Minibinder design against a DUF3168 domain-containing protein

The target was a DUF3168 domain-containing protein from Paracoccaceae, and the sequence used may represent a single domain.

Target sequence: MSFARRWALQVAVVARLRAALTGMGPGGTDLDVHTAPPAERPAVHLRVDGWAVLPRRRAGPGATADSVQSFMVHVFASAVPGTTPAAEATRIQGLALAALEDWQPIPGATGVDHVSSSDAPDQNPATHHAVSRFRIHAGG

Starting binder, 65 residues: MISFEEFLNLLYEIFPDVDLSKEDVFEAFKLVNGLDEELKEEYYEEFKKVFERFKRRLRRRRRRR

Computed backbone of the complex, before any changes:
Amino acid sequence: MSFARRWALQVAVVARLRAALTGMGPGGTDLDVHTAPPAERPAVHLRVDGWAVLPRRRAGPGATADSVQSFMVHVFASAVPGTTPAAEATRIQGLALAALEDWQPIPGATGVDHVSSSDAPDQNPATHHAVSRFRIHAGG
Amino acid sequence: MISFEEFLNLLYEIFPDVDLSKEDVFEAFKLVNGLDEELKEEYYEEFKKVFERFKRRLRRRRRRR
Repeated sequence: MSFARRWALQVAVVARLRAALTGMGPGGTDLDVHTAPPAERPAVHLRVDGWAVLPRRRAGPGATADSVQSFMVHVFASAVPGTTPAAEATRIQGLALAALEDWQPIPGATGVDHVSSSDAPDQNPATHHAVSRFRIHAGG
Repeated sequence: MISFEEFLNLLYEIFPDVDLSKEDVFEAFKLVNGLDEELKEEYYEEFKKVFERFKRRLRRRRRRR
């Protein structure tokens, strides 16, 4: 996979999430989508990271070499009026899934596959931390 | 569709330390926006102006730190 394609995939995913999550936070606020851990953590926010490129073996005669780019979307929710951290994190995780699943981020890529979702421990025990992993197949 | 400036802001947010060629950055921009192959020379020249303006702002921010 070329550097330009890797860059394009990452930019496209983050831009898609930021657009989809505008106004979807508590009370109609915008949700921050970070690309690295923030110095000060908002009560409700997302982070996209865990980018990895996994080369794939050729599938058969005439098949092109495939590459797979995977990433994670983290949702963090803590003190939120009118709901629980778990409920809010789950709601936002669902919005992220709806925005990304089966969406083609660039020409020549497949739609985004949802691989898994799980909870993760967080350094703040009051925070619910939900993680979803996704994959994009970028042939050619 | 995102603008050159929006694209560059996000690209350098994700890859703050990478010294990227103009050609590779432009190819990535085209891919993100689903733009097809060949563009007029004037469009590429406009991209280069925006890119250089953006890099000057980035260098000013780094010197302040």

The site lay along the target's N-terminal helix, which presented Phe3, Ala4, Arg5, Trp7, Ala8, Gln10, Val11, Ala12, Val14, Ala15 and Arg18. Ser2, Thr35, Trp51, Ile106 and Pro107 bordered it from loops. The starting binder met this largely nonpolar surface with Phe7, Leu10, Leu11, Glu13 and Ile14 from its first helix, Phe15 and Leu20 from the following loop, and Ala28, Leu31 and Val32 from its second helix.

Every structure and binding outcome described here was computed, not measured. Each trial mutated the best binder so far, called the parent sequence, and was compared with it.

Trial 1. L10A/L20I/L31H was predicted to bind worse, and the parent sequence was retained. Binder Leu10 had covered target Val11, Val14 and Ala15, Leu20 had rested on target Trp7, and Leu31 had met target Arg5, Ala8 and Ile106. The variant could not be placed reliably. Shortening one leucine and making another polar probably weakened the hydrophobic face, but the mutations could not be judged separately.

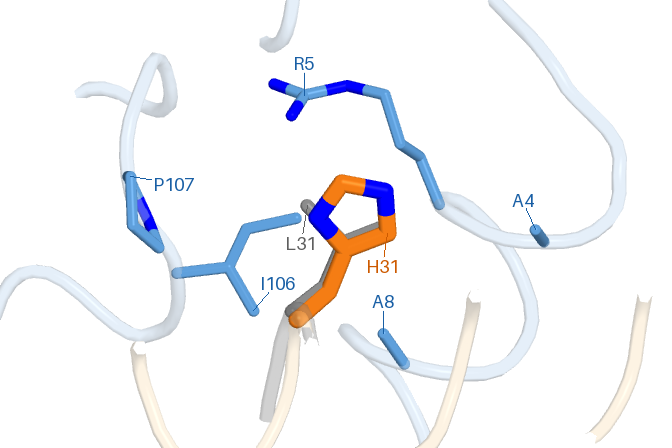
L31H beside target Ala4, Arg5, Ala8, Ile106 and Pro107, with the old side chain gray, the new one orange and the target's residues blue. Dashes in these pictures mark polar contacts in a single prediction; some don't hold up in repeat predictions, and the text doesn't count them.

Trial 2. F15T came out ahead in the prediction and became the parent sequence. In the binder's loop, Phe15 had contacted target Trp7 and Gln10. The smaller threonine kept only the Trp7 contact, while binder Val18 newly settled against that tryptophan. Removing the bulky ring may have let the loop fit more closely around the indole.

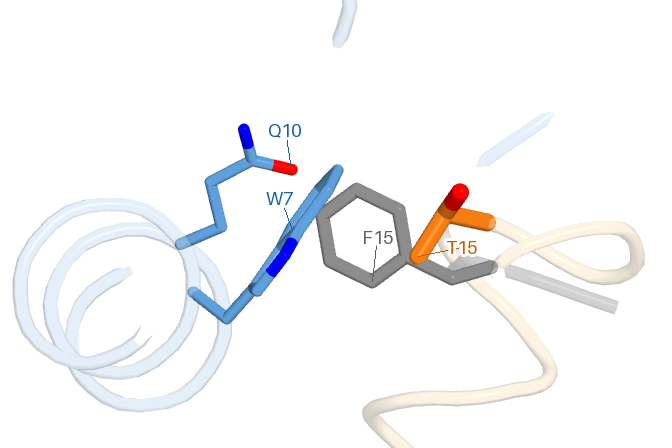
F15T with target Trp7 and Gln10.

Trial 3. V18E left predicted binding essentially unchanged and was not adopted. Val18 in the binder's loop had leaned on target Trp7, whereas the glutamate made no consistent contact with the target. The valine's contact therefore seemed dispensable in this parent sequence.

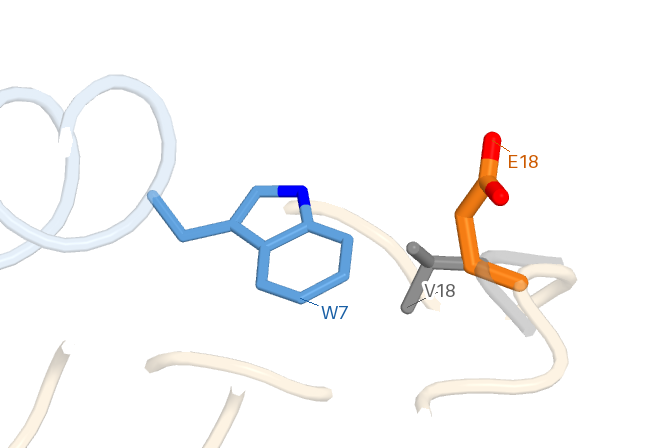
V18E with target Trp7.

Trial 4. L20Y/E23D/D24E outperformed the parent sequence in silico and replaced it. Binder Tyr20 lay against target Trp7 as the leucine had, now offering an aromatic ring to the indole. In the second helix, Asp24 had only grazed target Phe3 and Ala4, while the longer Glu24 made firm contact with Phe3. Binder position 23 had no stable target contact in either form. Binder Glu13 also gained a backbone hydrogen bond to target Thr35. Positions 20 and 24 were plausible sources of the gain, though neither was isolated.

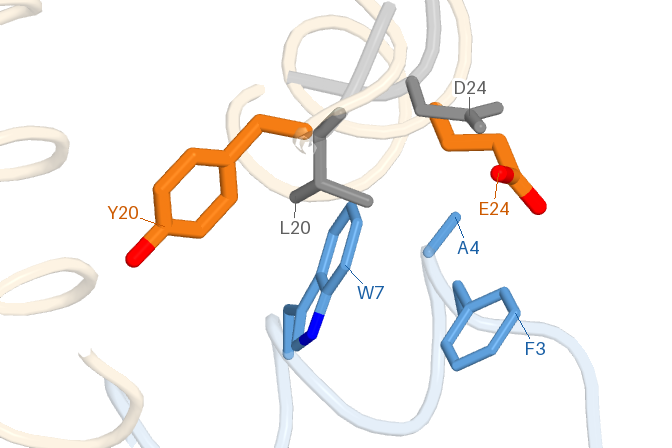
D24E and L20Y with target Phe3, Ala4 and Trp7.

Trial 5. F7L/E27I/L31Q was expected to be a much weaker binder and was discarded. Binder Leu7 still met target Val11, and Ile27 still met target Ala4. Gln31, however, only brushed the patch around target Arg5, Ala8 and Ile106 where leucine had been seated. Binder Leu10 also lost target Ala15, and Glu24 lost target Phe3. A polar amide seemed ill suited to position 31, although the other mutations may have contributed.

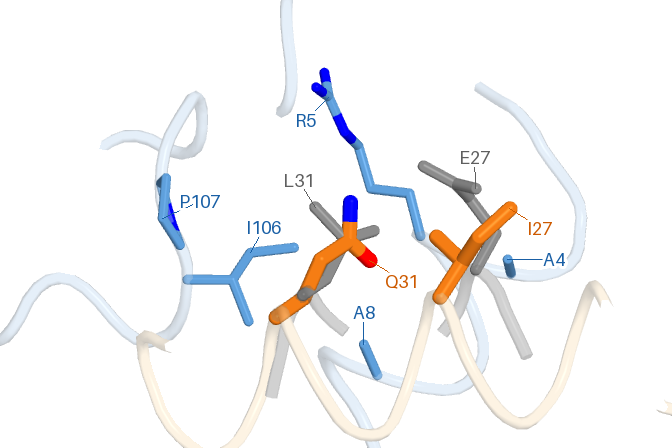
L31Q and E27I with target Ala4, Arg5, Ala8, Ile106 and Pro107.

Trial 6. I14F sharply reduced predicted binding, so the parent sequence stood. Near the end of the binder's first helix, Ile14 had nestled among target Gln10, Val11, Val14, Thr35 and Trp51. With phenylalanine, no dependable binding arrangement emerged. Since both residues are hydrophobic, the likely problem was shape, with a large, flat ring fitting poorly where a compact, branched side chain had sat.

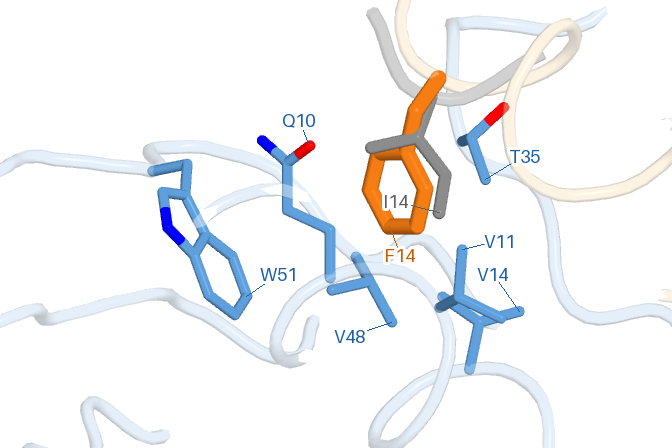
I14F with target Gln10, Val11, Val14, Thr35, Val48 and Trp51.

Trial 7. E24L performed about the same in silico and was not carried forward. Binder Glu24 had lain against target Phe3, while leucine made only glancing contact with target Phe3, Ala4 and Trp7. Extra hydrophobicity at this edge of the site brought no evident benefit, perhaps because the leucine did not seat itself closely.

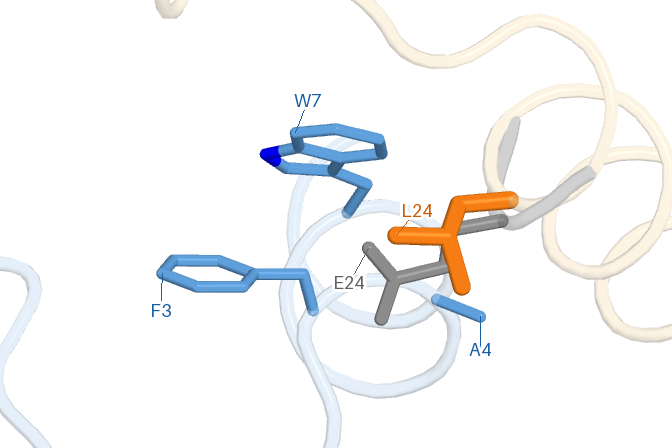
E24L with target Phe3, Ala4 and Trp7.

Trial 8. L11Y/I14M/T15N came out far behind in the prediction and was dropped. Binder Leu11 had bridged target Trp7 and Val11, Ile14 had filled the hollow beside target Trp51, and Thr15 had lightly touched target Trp7 and Gln10. The variant's position on the target was uncertain. A bulky tyrosine and a flexible methionine may have upset the close fit of the first helix, but no single cause could be assigned.

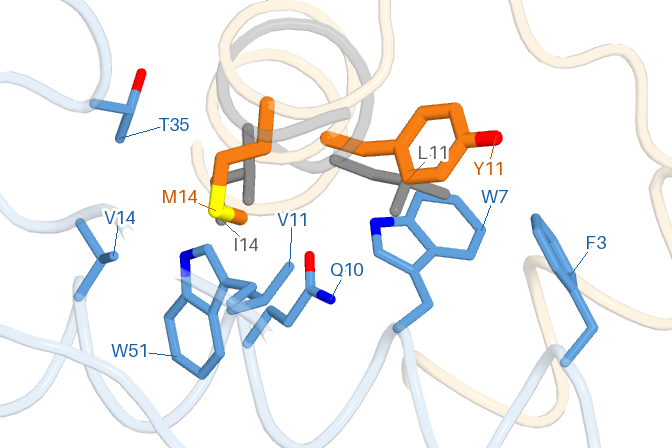
I14M and L11Y with target Phe3, Trp7, Gln10, Val11, Val14, Thr35 and Trp51.

Trial 9. T15D was predicted to bind worse, and threonine stayed. Binder Thr15 had skimmed target Trp7 and Gln10, whereas aspartate skimmed only Trp7, and binder Glu13 lost a hydrogen bond to target Thr35. A charge beside the indole, or a shift in the start of the loop, might have been responsible. Together with trial 2, this suggested that a small, uncharged residue suited position 15.

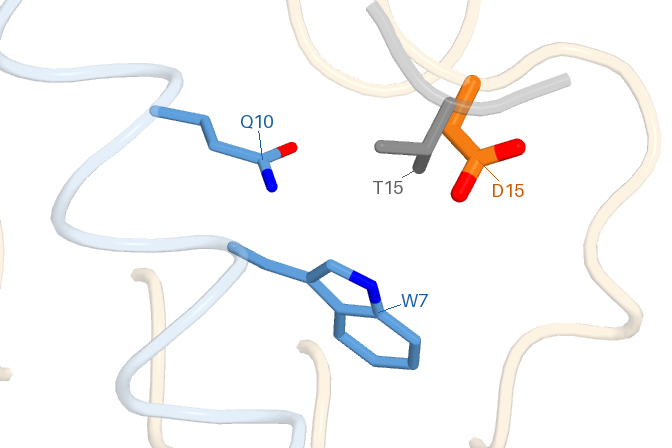
T15D with target Trp7 and Gln10.

Trial 10. I14P/V25A/E38S underperformed badly in silico and was set aside. Of the isoleucine's partners, binder Pro14 retained only target Thr35. Ala25 lost the valine's contact with target Trp7, and binder position 38 had no regular target contact before or after. Binder Leu10 also lost target Ala15, Leu11 lost target Val11, and Glu13 lost its backbone hydrogen bond to Thr35. Proline lacks an amide hydrogen and may have distorted the first helix, though its effect was not separated from the others.

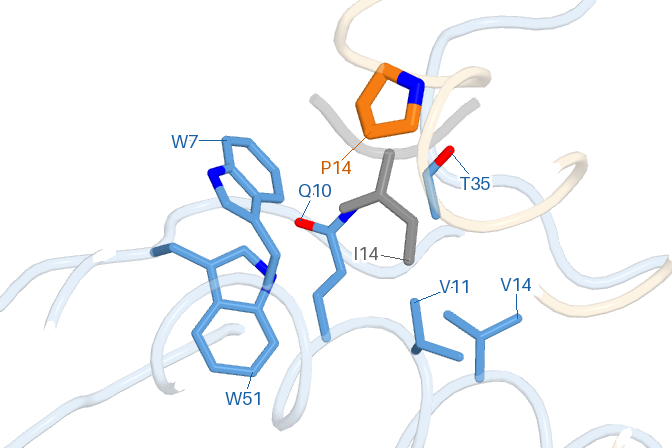
I14P with target Trp7, Gln10, Val11, Val14, Thr35 and Trp51.

Trial 11. With F7W/L10F/E13M, predicted binding was greatly reduced, and the parent sequence was kept. Binder Phe7 and Leu10 had shared target Val11, while Glu13 had formed a salt bridge with target Arg18 and hydrogen bonds with target Thr35. No trustworthy complex was obtained for the variant. Methionine could not reproduce the charge pairing, and the enlarged side chains may have crowded the target helix. Either could have explained the loss.

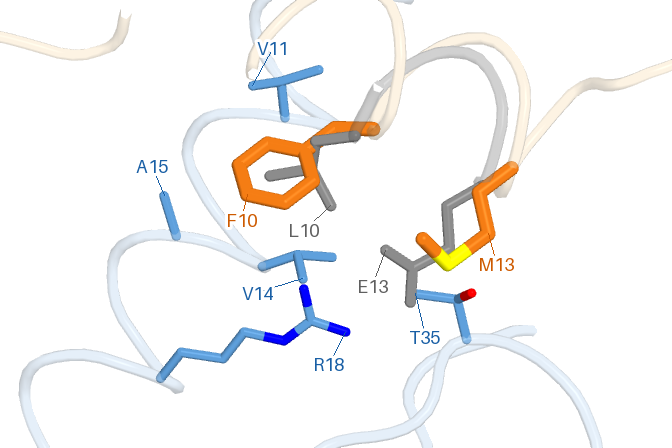
L10F and E13M, laid onto the earlier design's pose, with target Val11, Val14, Ala15, Arg18 and Thr35.

Trial 12. L10R was expected to make a far weaker binder and was rejected. Binder Leu10 had covered the nonpolar strip of target Val11, Val14 and Ala15, and the arginine variant found no well-defined placement. Its positive charge probably suited neither that strip nor nearby target Arg18. The alanine and phenylalanine variants had also fared poorly, though only alongside other mutations.

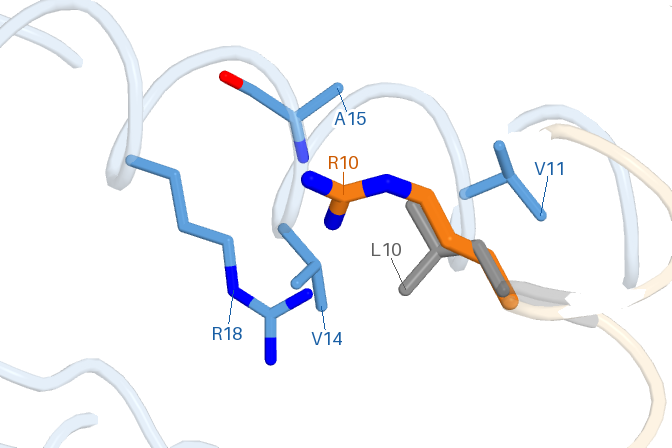
L10R, laid onto the earlier design's pose, with target Val11, Val14, Ala15 and Arg18.

Trial 13. I14N fell far behind the parent sequence in the prediction and was not kept. The isoleucine's contacts, including target Val11, Val14 and Trp51, gave way to a complex that could not be modelled with confidence. Asparagine is of roughly similar size, but its amide is costly to bury. With trial 6, this implied that binder position 14 needed both nonpolar character and a compact shape.

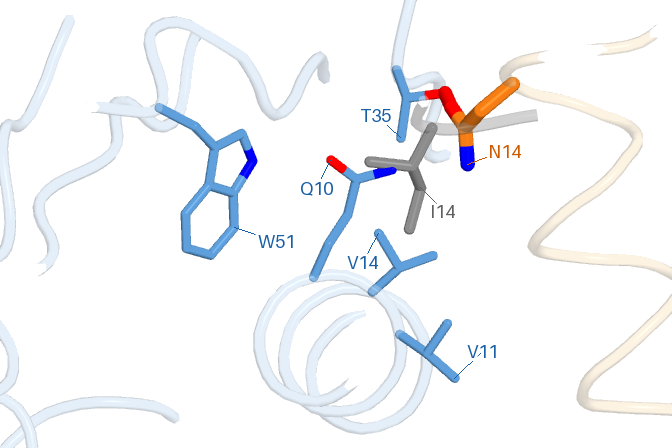
I14N with target Gln10, Val11, Val14, Thr35 and Trp51.

Trial 14. L11I was predicted to bind much worse, so leucine remained. Binder Ile11 kept target Trp7 but no longer reached target Val11. Binder Thr15 gained a hydrogen bond to Trp7, yet Leu10 lost target Ala15 and Glu13 lost a hydrogen bond to target Thr35. Moving the side-chain branch closer to the backbone apparently disturbed the seating of the first helix, even though size and hydrophobicity were preserved.

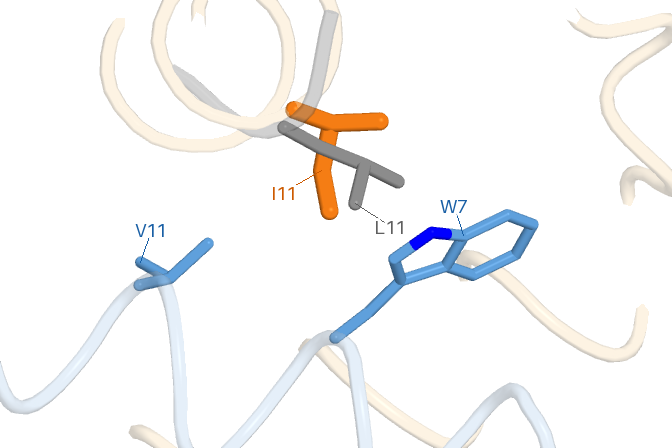
L11I with target Trp7 and Val11.

Trial 15. V18E improved predicted binding and became the parent sequence. This time binder Glu18 stayed against target Trp7, as the valine had, presumably through its methylene groups. Binder Glu24 gave up target Phe3 and gained a hydrogen bond to the backbone of target Ala4. The same mutation had been neutral in trial 3, before L20Y/E23D/D24E was adopted, so its benefit may have depended on those neighbors.

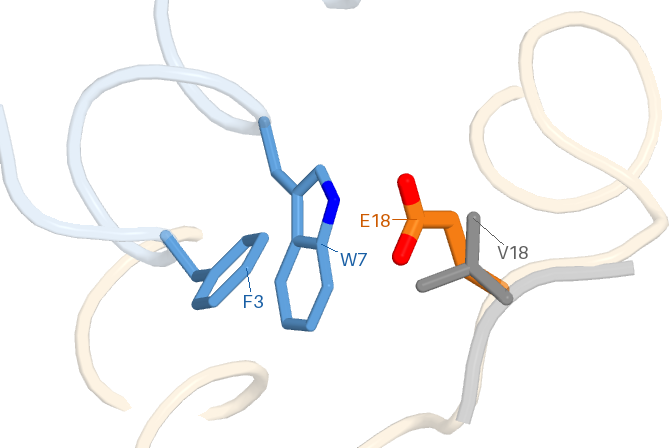
V18E with target Phe3 and Trp7.

Trial 16. F26L made no appreciable difference to predicted binding and was not adopted. Neither residue at this position in the binder's second helix made a lasting contact with the target, which was consistent with a neutral exchange of hydrophobic side chains away from the interface.

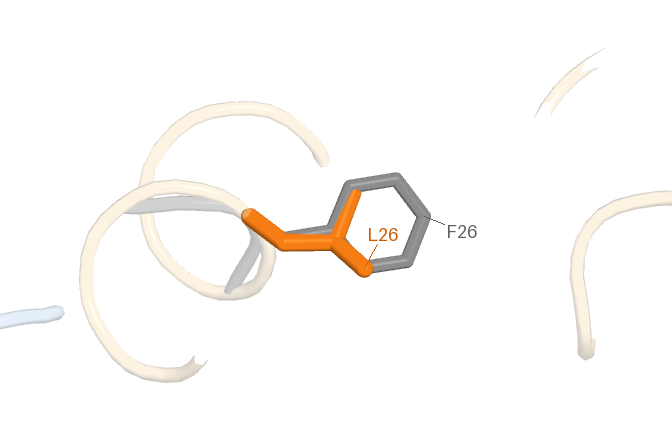
F26L, with no target residue close enough to be drawn.

The best design overall came from trial 15 and carried F15T/V18E/L20Y/E23D/D24E. It was predicted to bind far better than the starting binder, and its interface was modelled with confidence.

Final binder: MISFEEFLNLLYEITPDEDYSKDEVFEAFKLVNGLDEELKEEYYEEFKKVFERFKRRLRRRRRRR

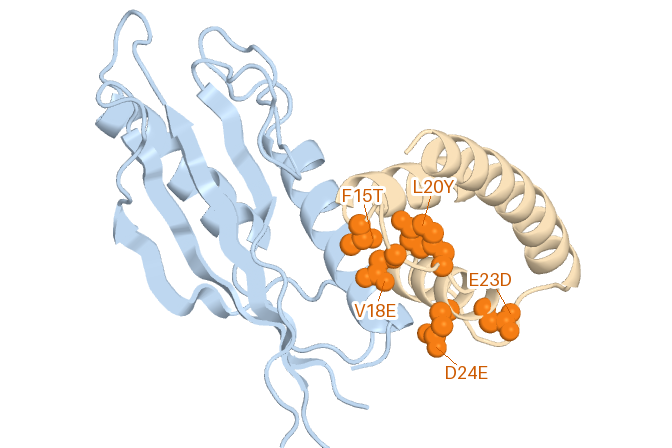
The whole final complex, with the target pale blue, the binder pale orange and the side chains that differ from the start shown as orange spheres.

Against this target, the predictions favored a closely fitted aliphatic core on the binder's first helix: Leu10 over target Val11, Val14 and Ala15, Leu11 between target Trp7 and Val11, and Ile14 in the hollow by target Thr35 and Trp51. Binder Phe7 flanked this core, and Glu13 supplied an acidic partner for target Arg18 and hydrogen bonds to Thr35, although neither was tested alone. On the second helix, binder Ala28, Leu31 and Val32 formed a nonpolar cover around target Ala8.

The predicted gains came from the binder's loop and the start of its second helix. The favored arrangement had a small, uncharged Thr15, with Glu18, Tyr20, Glu24 and Val25 gathered around target Trp7 and Glu24 hydrogen bonded to the target backbone at Ala4. In the binder, the predictions argued against a positive charge at position 10, beta-branching at 11, an aromatic or polar residue at 14 and a negative charge at 15. Less certainly, because they were tried only in combination, proline at 14 and polar replacements for Leu31 were also best avoided.